# A minibinder along the helices and loops of a DUF4890 protein

The starting design was a 66-residue, three-helix minibinder modelled against a DUF4890 domain-containing protein from Bacteroidales. All structures and binding effects described here came from computation, not experiment.

Target sequence: MNRIIITIAFVLAITAQYNTASAQKAQDRQAKREALAERQAKFIAKEMKMDATTSSKFMTTYLQCQKEMWSLGPKRPPQKKKEMTEEATEAAIKANFSHSHKILDIREKYYSEYRKFLSPKQIMRVYRLEKKMMDKLSTPKKGKKPSKKD

Starting binder: SFPGYDLLKELKDAPSPLITPDLRRRIYRALDMLDNADDGDEEALSDIETRFDNIAIEALDAAIDS

The binder's third helix lay along a basic target helix, pairing Glu49, Asp53 and Asp61 with target Arg29, Arg33 and Arg39. Binder Leu11, Ser16, Leu18, Ala59, Leu60 and Ala63 gathered around target Leu137, while binder Tyr5 and Asp39 reached a target loop at Pro77 and Arg76. Each round modified the best design so far, called the reference.

## The basic helix and the Leu137 patch

Round 1 tried Glu49Lys, and the binding outlook was likely negative. Glu49 had rested against target Arg29 and formed a salt bridge with it. Lysine put a positive charge beside that arginine, plausibly trading attraction for repulsion. The variant could not be placed with confidence and was dropped.

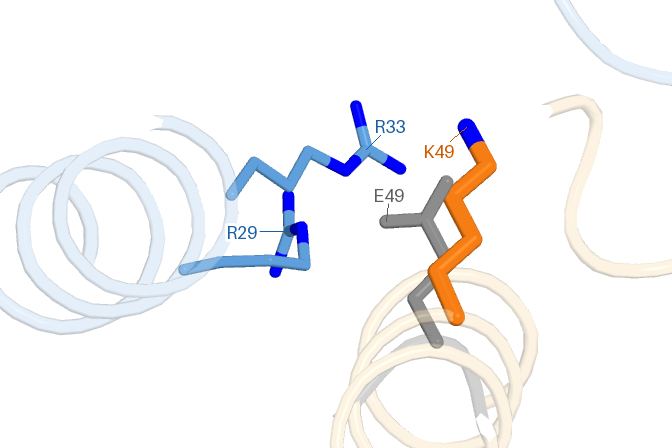
Glu49Lys near target Arg29 and Arg33, with the old side chain gray, the new one orange and target residues blue. Here and below, any dashes link polar atoms that lie close in one sampled model; the text follows the consensus of the predictions, so the two can differ.

Round 2 introduced Leu18Glu, and the predicted outcome was a steep decline in binding. Leu18, in the loop after the binder's first helix, had packed against target Lys136 and Leu137. No reliable complex emerged. Glutamate might seem a natural partner for lysine, but this position probably needed a nonpolar surface against the lysine's hydrocarbon stem and the neighboring leucine.

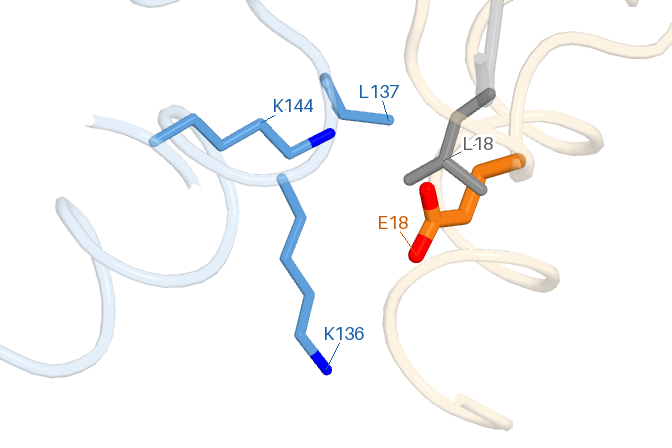
Leu18Glu beside target Lys136, Leu137 and Lys144.

In round 3, Ala37Gly, Glu43Leu, Ile57Met and Ala59Ile together were likely very detrimental to binding. Ala37 and Glu43 had had little to do with the target, whereas Ile57 had lain against target Lys32 and Leu36, and Ala59 against Leu137. Reshaping those packed positions may have spoiled the fit, but with no dependable pose, the loss could not be assigned to one replacement.

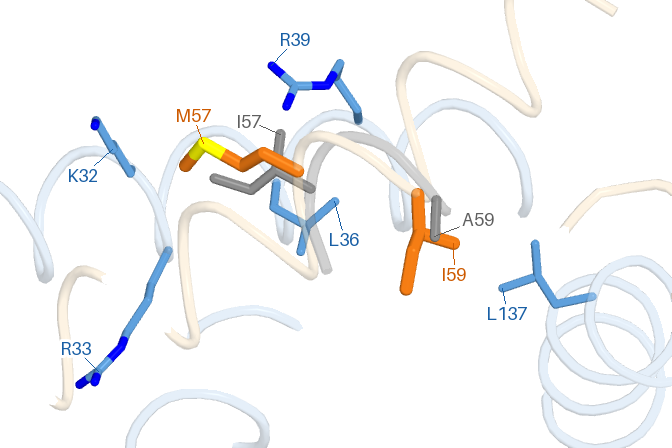
Ile57Met and Ala59Ile overlaid on the earlier pose, with target Lys32, Arg33, Leu36, Arg39 and Leu137.

Round 4 paired Asp6Tyr with Leu60Gln, which seemed to favor complex formation strongly in the model. Asp6, in the first helix, had only grazed target Lys75. Tyrosine packed on target Pro74 and Arg76 and hydrogen-bonded to Arg76 and the Pro77 backbone, using both its broad ring and its polar character. Gln60 kept the leucine's contact with target Leu36 but lost that with Leu137.

The whole binder also shifted: Ile57 gained target Arg33, while Asp61 stopped packing on target Arg39. The tyrosine offered a tempting explanation, but neither replacement was tested alone. Both entered the reference.

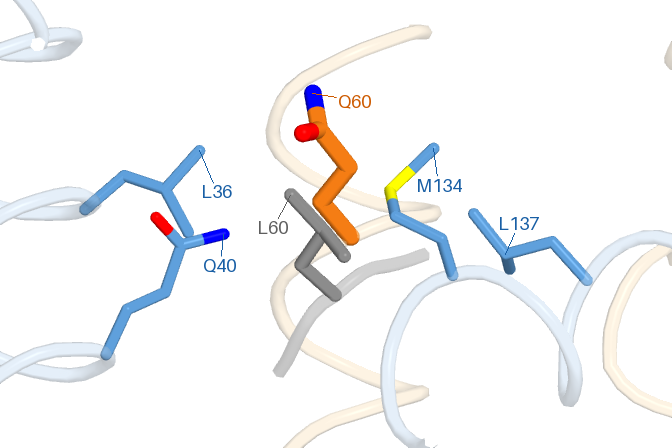
Leu60Gln among target Leu36, Gln40, Met134 and Leu137.

For Ser16Gln with Ile57Thr in round 5, the binding outlook was likely strongly negative. Ser16 had hydrogen-bonded to the backbone of target Lys136 while touching Leu137, and Ile57 had covered target Lys32, Arg33 and Leu36. The variant's position was uncertain. Glutamine may have been too long for that hydrogen bond, or threonine too small and polar for the packing.

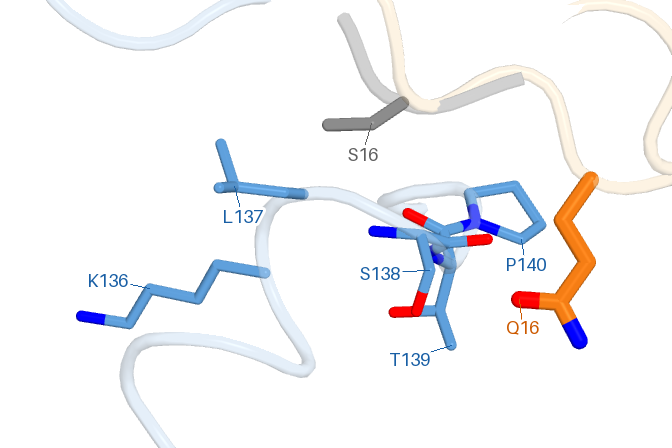
Ser16Gln superimposed on the earlier pose, beside target Lys136 through Pro140.

## Target loops near Pro77 and Pro140

Round 6 made the replacement Leu34Tyr in the second helix, with essentially no predicted change in binding. Leucine had touched target Pro78. Tyrosine instead spread over target Arg76, Pro77 and Gln79, with hydrogen bonds to the Pro77 backbone and, through its own backbone, to Gln79. Nearby contacts rearranged, and binder Tyr6 lost target Pro74. A richer set of contacts did not amount to a better design, and the reference kept Leu34.

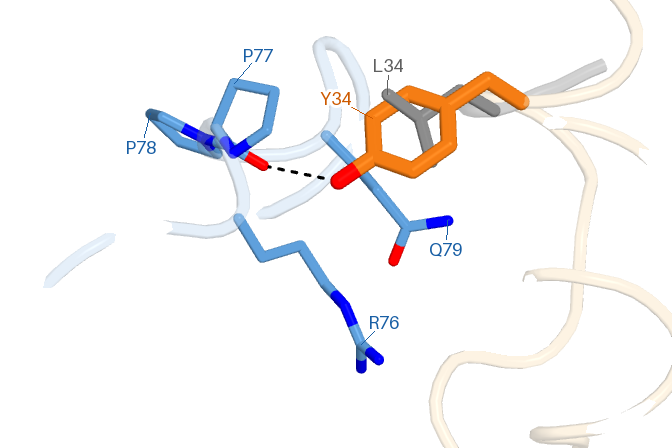
Leu34Tyr against target Arg76, Pro77, Pro78 and Gln79.

Pro17Gln and Ala63Gly, combined in round 7, were likely highly detrimental relative to the reference. Pro17 had rested on target Lys141. Ala63 had nestled among target Met133, Lys136 and Leu137, its backbone hydrogen-bonding to Lys136. No convincing arrangement was found. Losing proline can loosen a loop, and glycine both removes a methyl group and destabilizes helices, so either could have contributed.

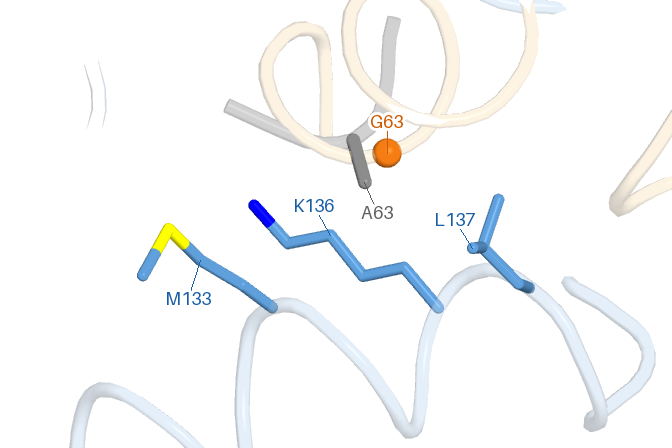
Ala63Gly mapped onto the earlier pose, with target Met133, Lys136 and Leu137.

In round 8, Asp39Gln seemed to leave predicted complex formation unaffected. In the reference, this loop aspartate had formed a salt bridge with target Lys80. Glutamine gave that up, packed on target Gln79 and made a backbone hydrogen bond to Arg76. Binder Phe2 also gained contacts with target Pro74 and Pro77, and Pro3 with target Arg33. The salt bridge appeared replaceable, but Asp39 stayed.

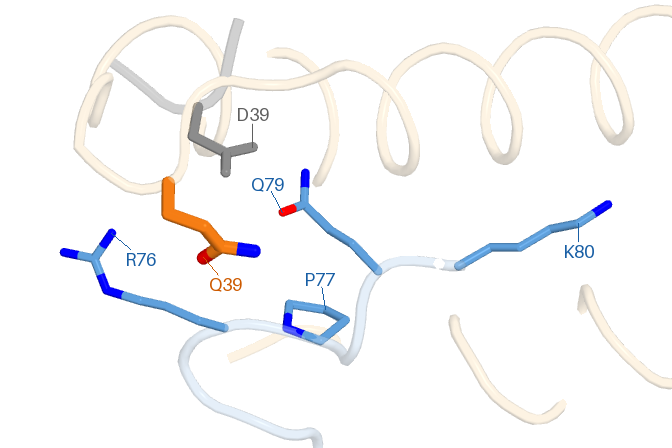
Asp39Gln near target Arg76, Pro77, Gln79 and Lys80.

Round 9 combined Leu11Asn, Leu18Met, Ala59Leu and Ala62Leu, for a likely very negative binding outlook. Leu11, Leu18 and Ala59 had all touched target Leu137, while Ala62 had no consistent partner. The model could not settle on a complex. Adding polarity and bulk around one leucine probably disrupted that cluster, though the individual effects remained unknown.

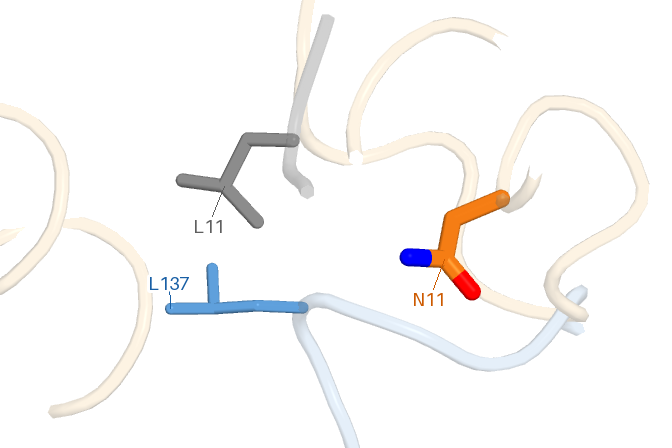
Leu11Asn laid onto the earlier pose, next to target Leu137.

Round 10 changed only Pro17Val, and the predicted result was a large decline in binding, without a trustworthy pose. Valine is nonpolar and similar in size, so it might have been expected to inherit proline's contact with target Lys141. It lacks the ring that restrains the backbone, however, suggesting that loop shape mattered here.

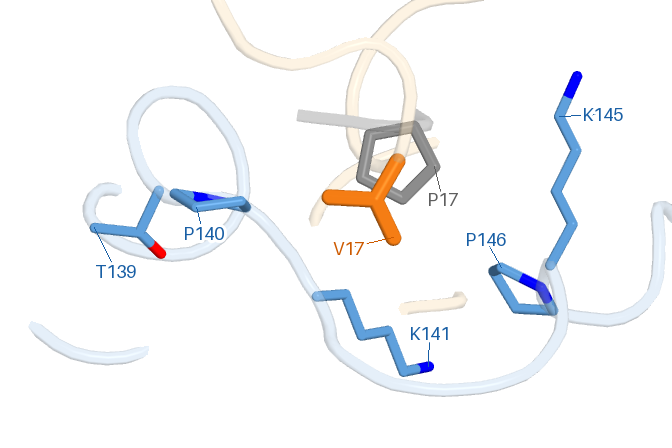
Pro17Val overlaid on the earlier pose, with target Thr139, Pro140, Lys141, Lys145 and Pro146.

Pro17Tyr, in round 11, was likely very detrimental to binding. An aromatic ring could in principle lie along target Lys141, yet no clear binding mode appeared. With both a compact and a large substitute faring poorly, proline's backbone constraint was the simplest inference.

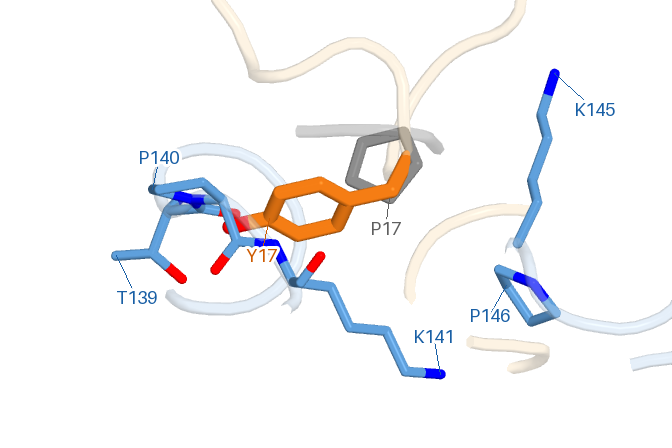
Pro17Tyr superimposed on the earlier pose, near target Thr139, Pro140, Lys141, Lys145 and Pro146.

Round 12 brought Ser16Arg and Asp39Val, which seemed to disfavor the modelled complex strongly and left its geometry unresolved. The replacements altered the serine bonded to target Lys136 and removed the salt bridge to target Lys80. Because glutamine had been tolerated at position 39, suspicion leaned toward the long, positive arginine in lysine-rich surroundings, although valine was not cleared.

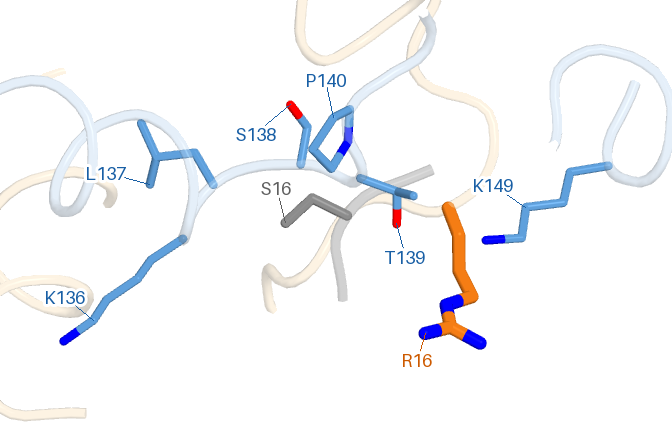
Ser16Arg with target Lys136 through Pro140 and Lys149.

Round 13 tested Pro15Phe, and the binding outlook was likely sharply negative. Pro15 had packed against target Pro140, and the variant had no secure placement. Phenylalanine may have crowded that contact or relaxed the loop presenting binder Ser16 and Leu18. The reference remained the round 4 design.

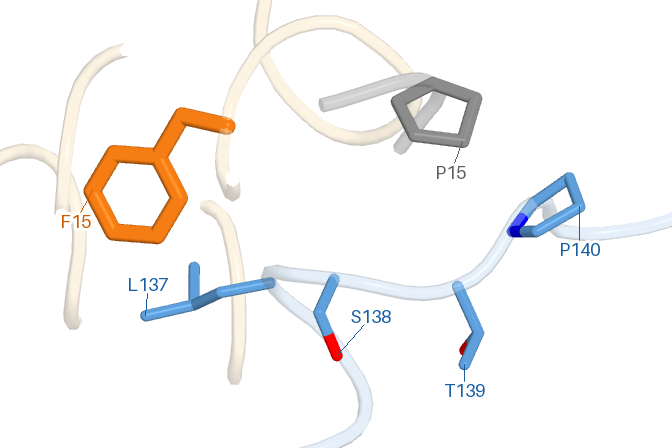
Pro15Phe placed on the earlier pose, beside target Leu137 through Pro140.

## Along the third helix and around Pro77

Round 14 introduced Ser46Asp, and the predicted outcome was improved binding. Serine had hydrogen-bonded to target Arg29. Aspartate formed a salt bridge there and also touched target Lys25, a sensible match for this positive end of the target helix. Binder Ile57 lost target Arg33, while Phe2 and Pro3 gained the same contacts seen in the neutral round 8, making the charge pairing the likelier explanation. Asp46 was carried forward.

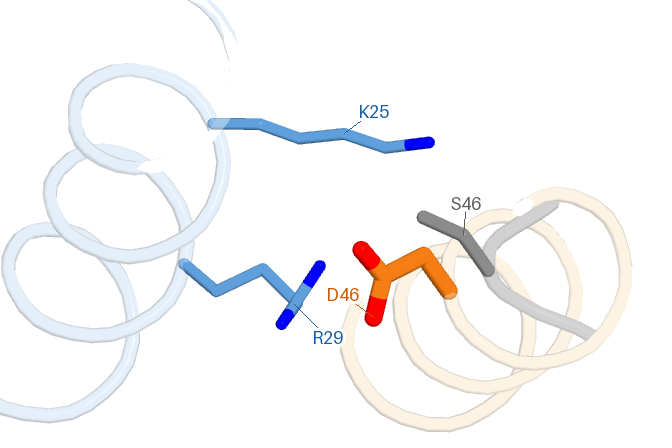
Ser46Asp facing target Lys25 and Arg29.

Ala59Asn, in round 15, was likely severely detrimental to binding, and the variant could not be confidently positioned. Alanine's methyl group had sat against target Leu137, where a larger, polar amide probably fitted badly. The earlier isoleucine and leucine variants were consistent with limited room, though both had carried other replacements.

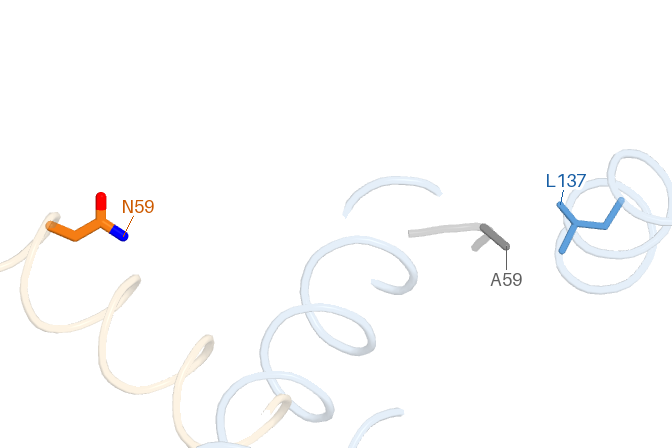
Ala59Asn overlaid on the earlier pose, against target Leu137.

Round 16 combined Gly4Tyr, Lys9Gln, Leu34Tyr and Asp61Glu, which seemed to favor complex formation in the model. Positions 4 and 9 had lacked steady contacts. Tyr4 now brushed target Arg33, Leu36 and Trp70, while Gln9 shed a positive charge and hydrogen-bonded to target Lys80. Tyr34 kept the leucine's packing on target Pro77, added a hydrogen bond to its backbone, and exchanged a backbone bond to Arg76 for contacts with Gln79. The longer Glu61 preserved the salt bridge to target Arg39 and added packing.

Elsewhere, binder Asp32 paired with target Lys81, although binder Lys12 came close to the like-charged target Lys80 and Ala63 lost target Met133. No single replacement could be credited, and all four joined the reference.

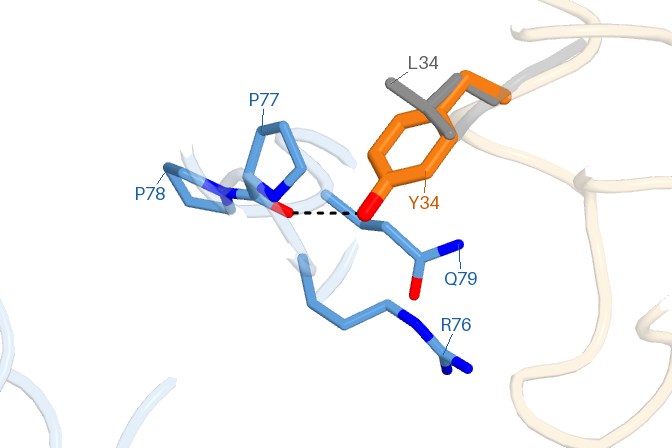
Leu34Tyr alongside target Arg76 through Gln79.

Round 17 tried Tyr34Val, and the binding outlook was likely neutral. Valine still packed on target Pro77 and made a backbone hydrogen bond to Arg76, but lost tyrosine's bond to Pro77 and its Gln79 contacts. Other contacts were traded, including the loss of binder Glu42's salt bridge to target Arg76. Together with round 6, this suggested a tolerant position. Tyr34 was retained.

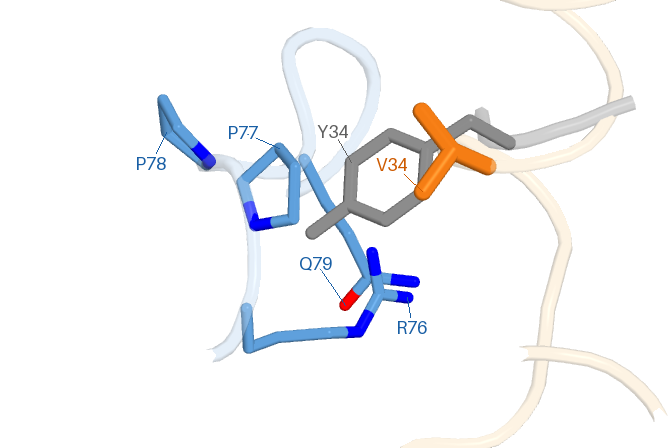
Tyr34Val beside target Arg76, Pro77, Pro78 and Gln79.

## What the target wants

The best design was the round 16 reference, carrying Gly4Tyr, Asp6Tyr, Lys9Gln, Leu34Tyr, Ser46Asp, Leu60Gln and Asp61Glu. Its predicted binding was far better than the start's, with a confidently modelled interface.

Final binder: SFPYYYLLQELKDAPSPLITPDLRRRIYRALDMYDNADDGDEEALDDIETRFDNIAIEAQEAAIDS

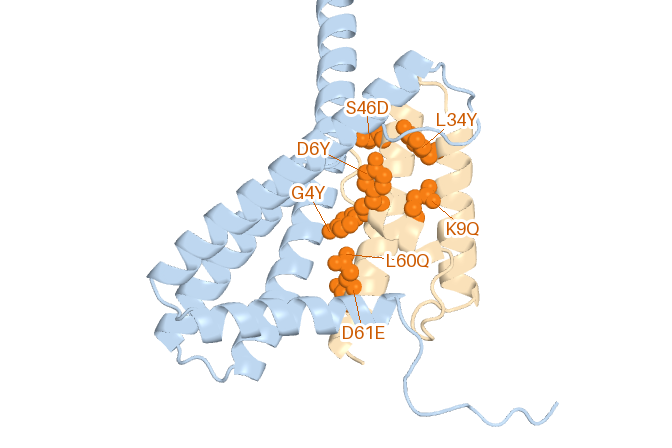
The whole final complex, with the target pale blue, the binder pale orange and side chains differing from the start as orange spheres.

Along the target's basic helix, the predictions favored acidic side chains at binder positions 46, 49, 53 and 61, facing Lys25, Arg29, Arg33 and Arg39, with Ile57 and Ile64 supplying nonpolar packing. Around target Leu137, they favored a close fit from binder Leu11, Leu18, Ala59 and Ala63, with the Pro15, Ser16 and Pro17 loop left intact. Binder Tyr6 against target Pro74 and Gln60 against target Leu36 were favored as a pair. Binder position 34 accepted leucine, tyrosine or valine, and position 39 aspartate or glutamine.

The predictions argued against a positive charge facing target Arg29, charged or larger polar groups at the nonpolar contacts with target Leu137, and replacing either proline in the binder's 15–17 loop.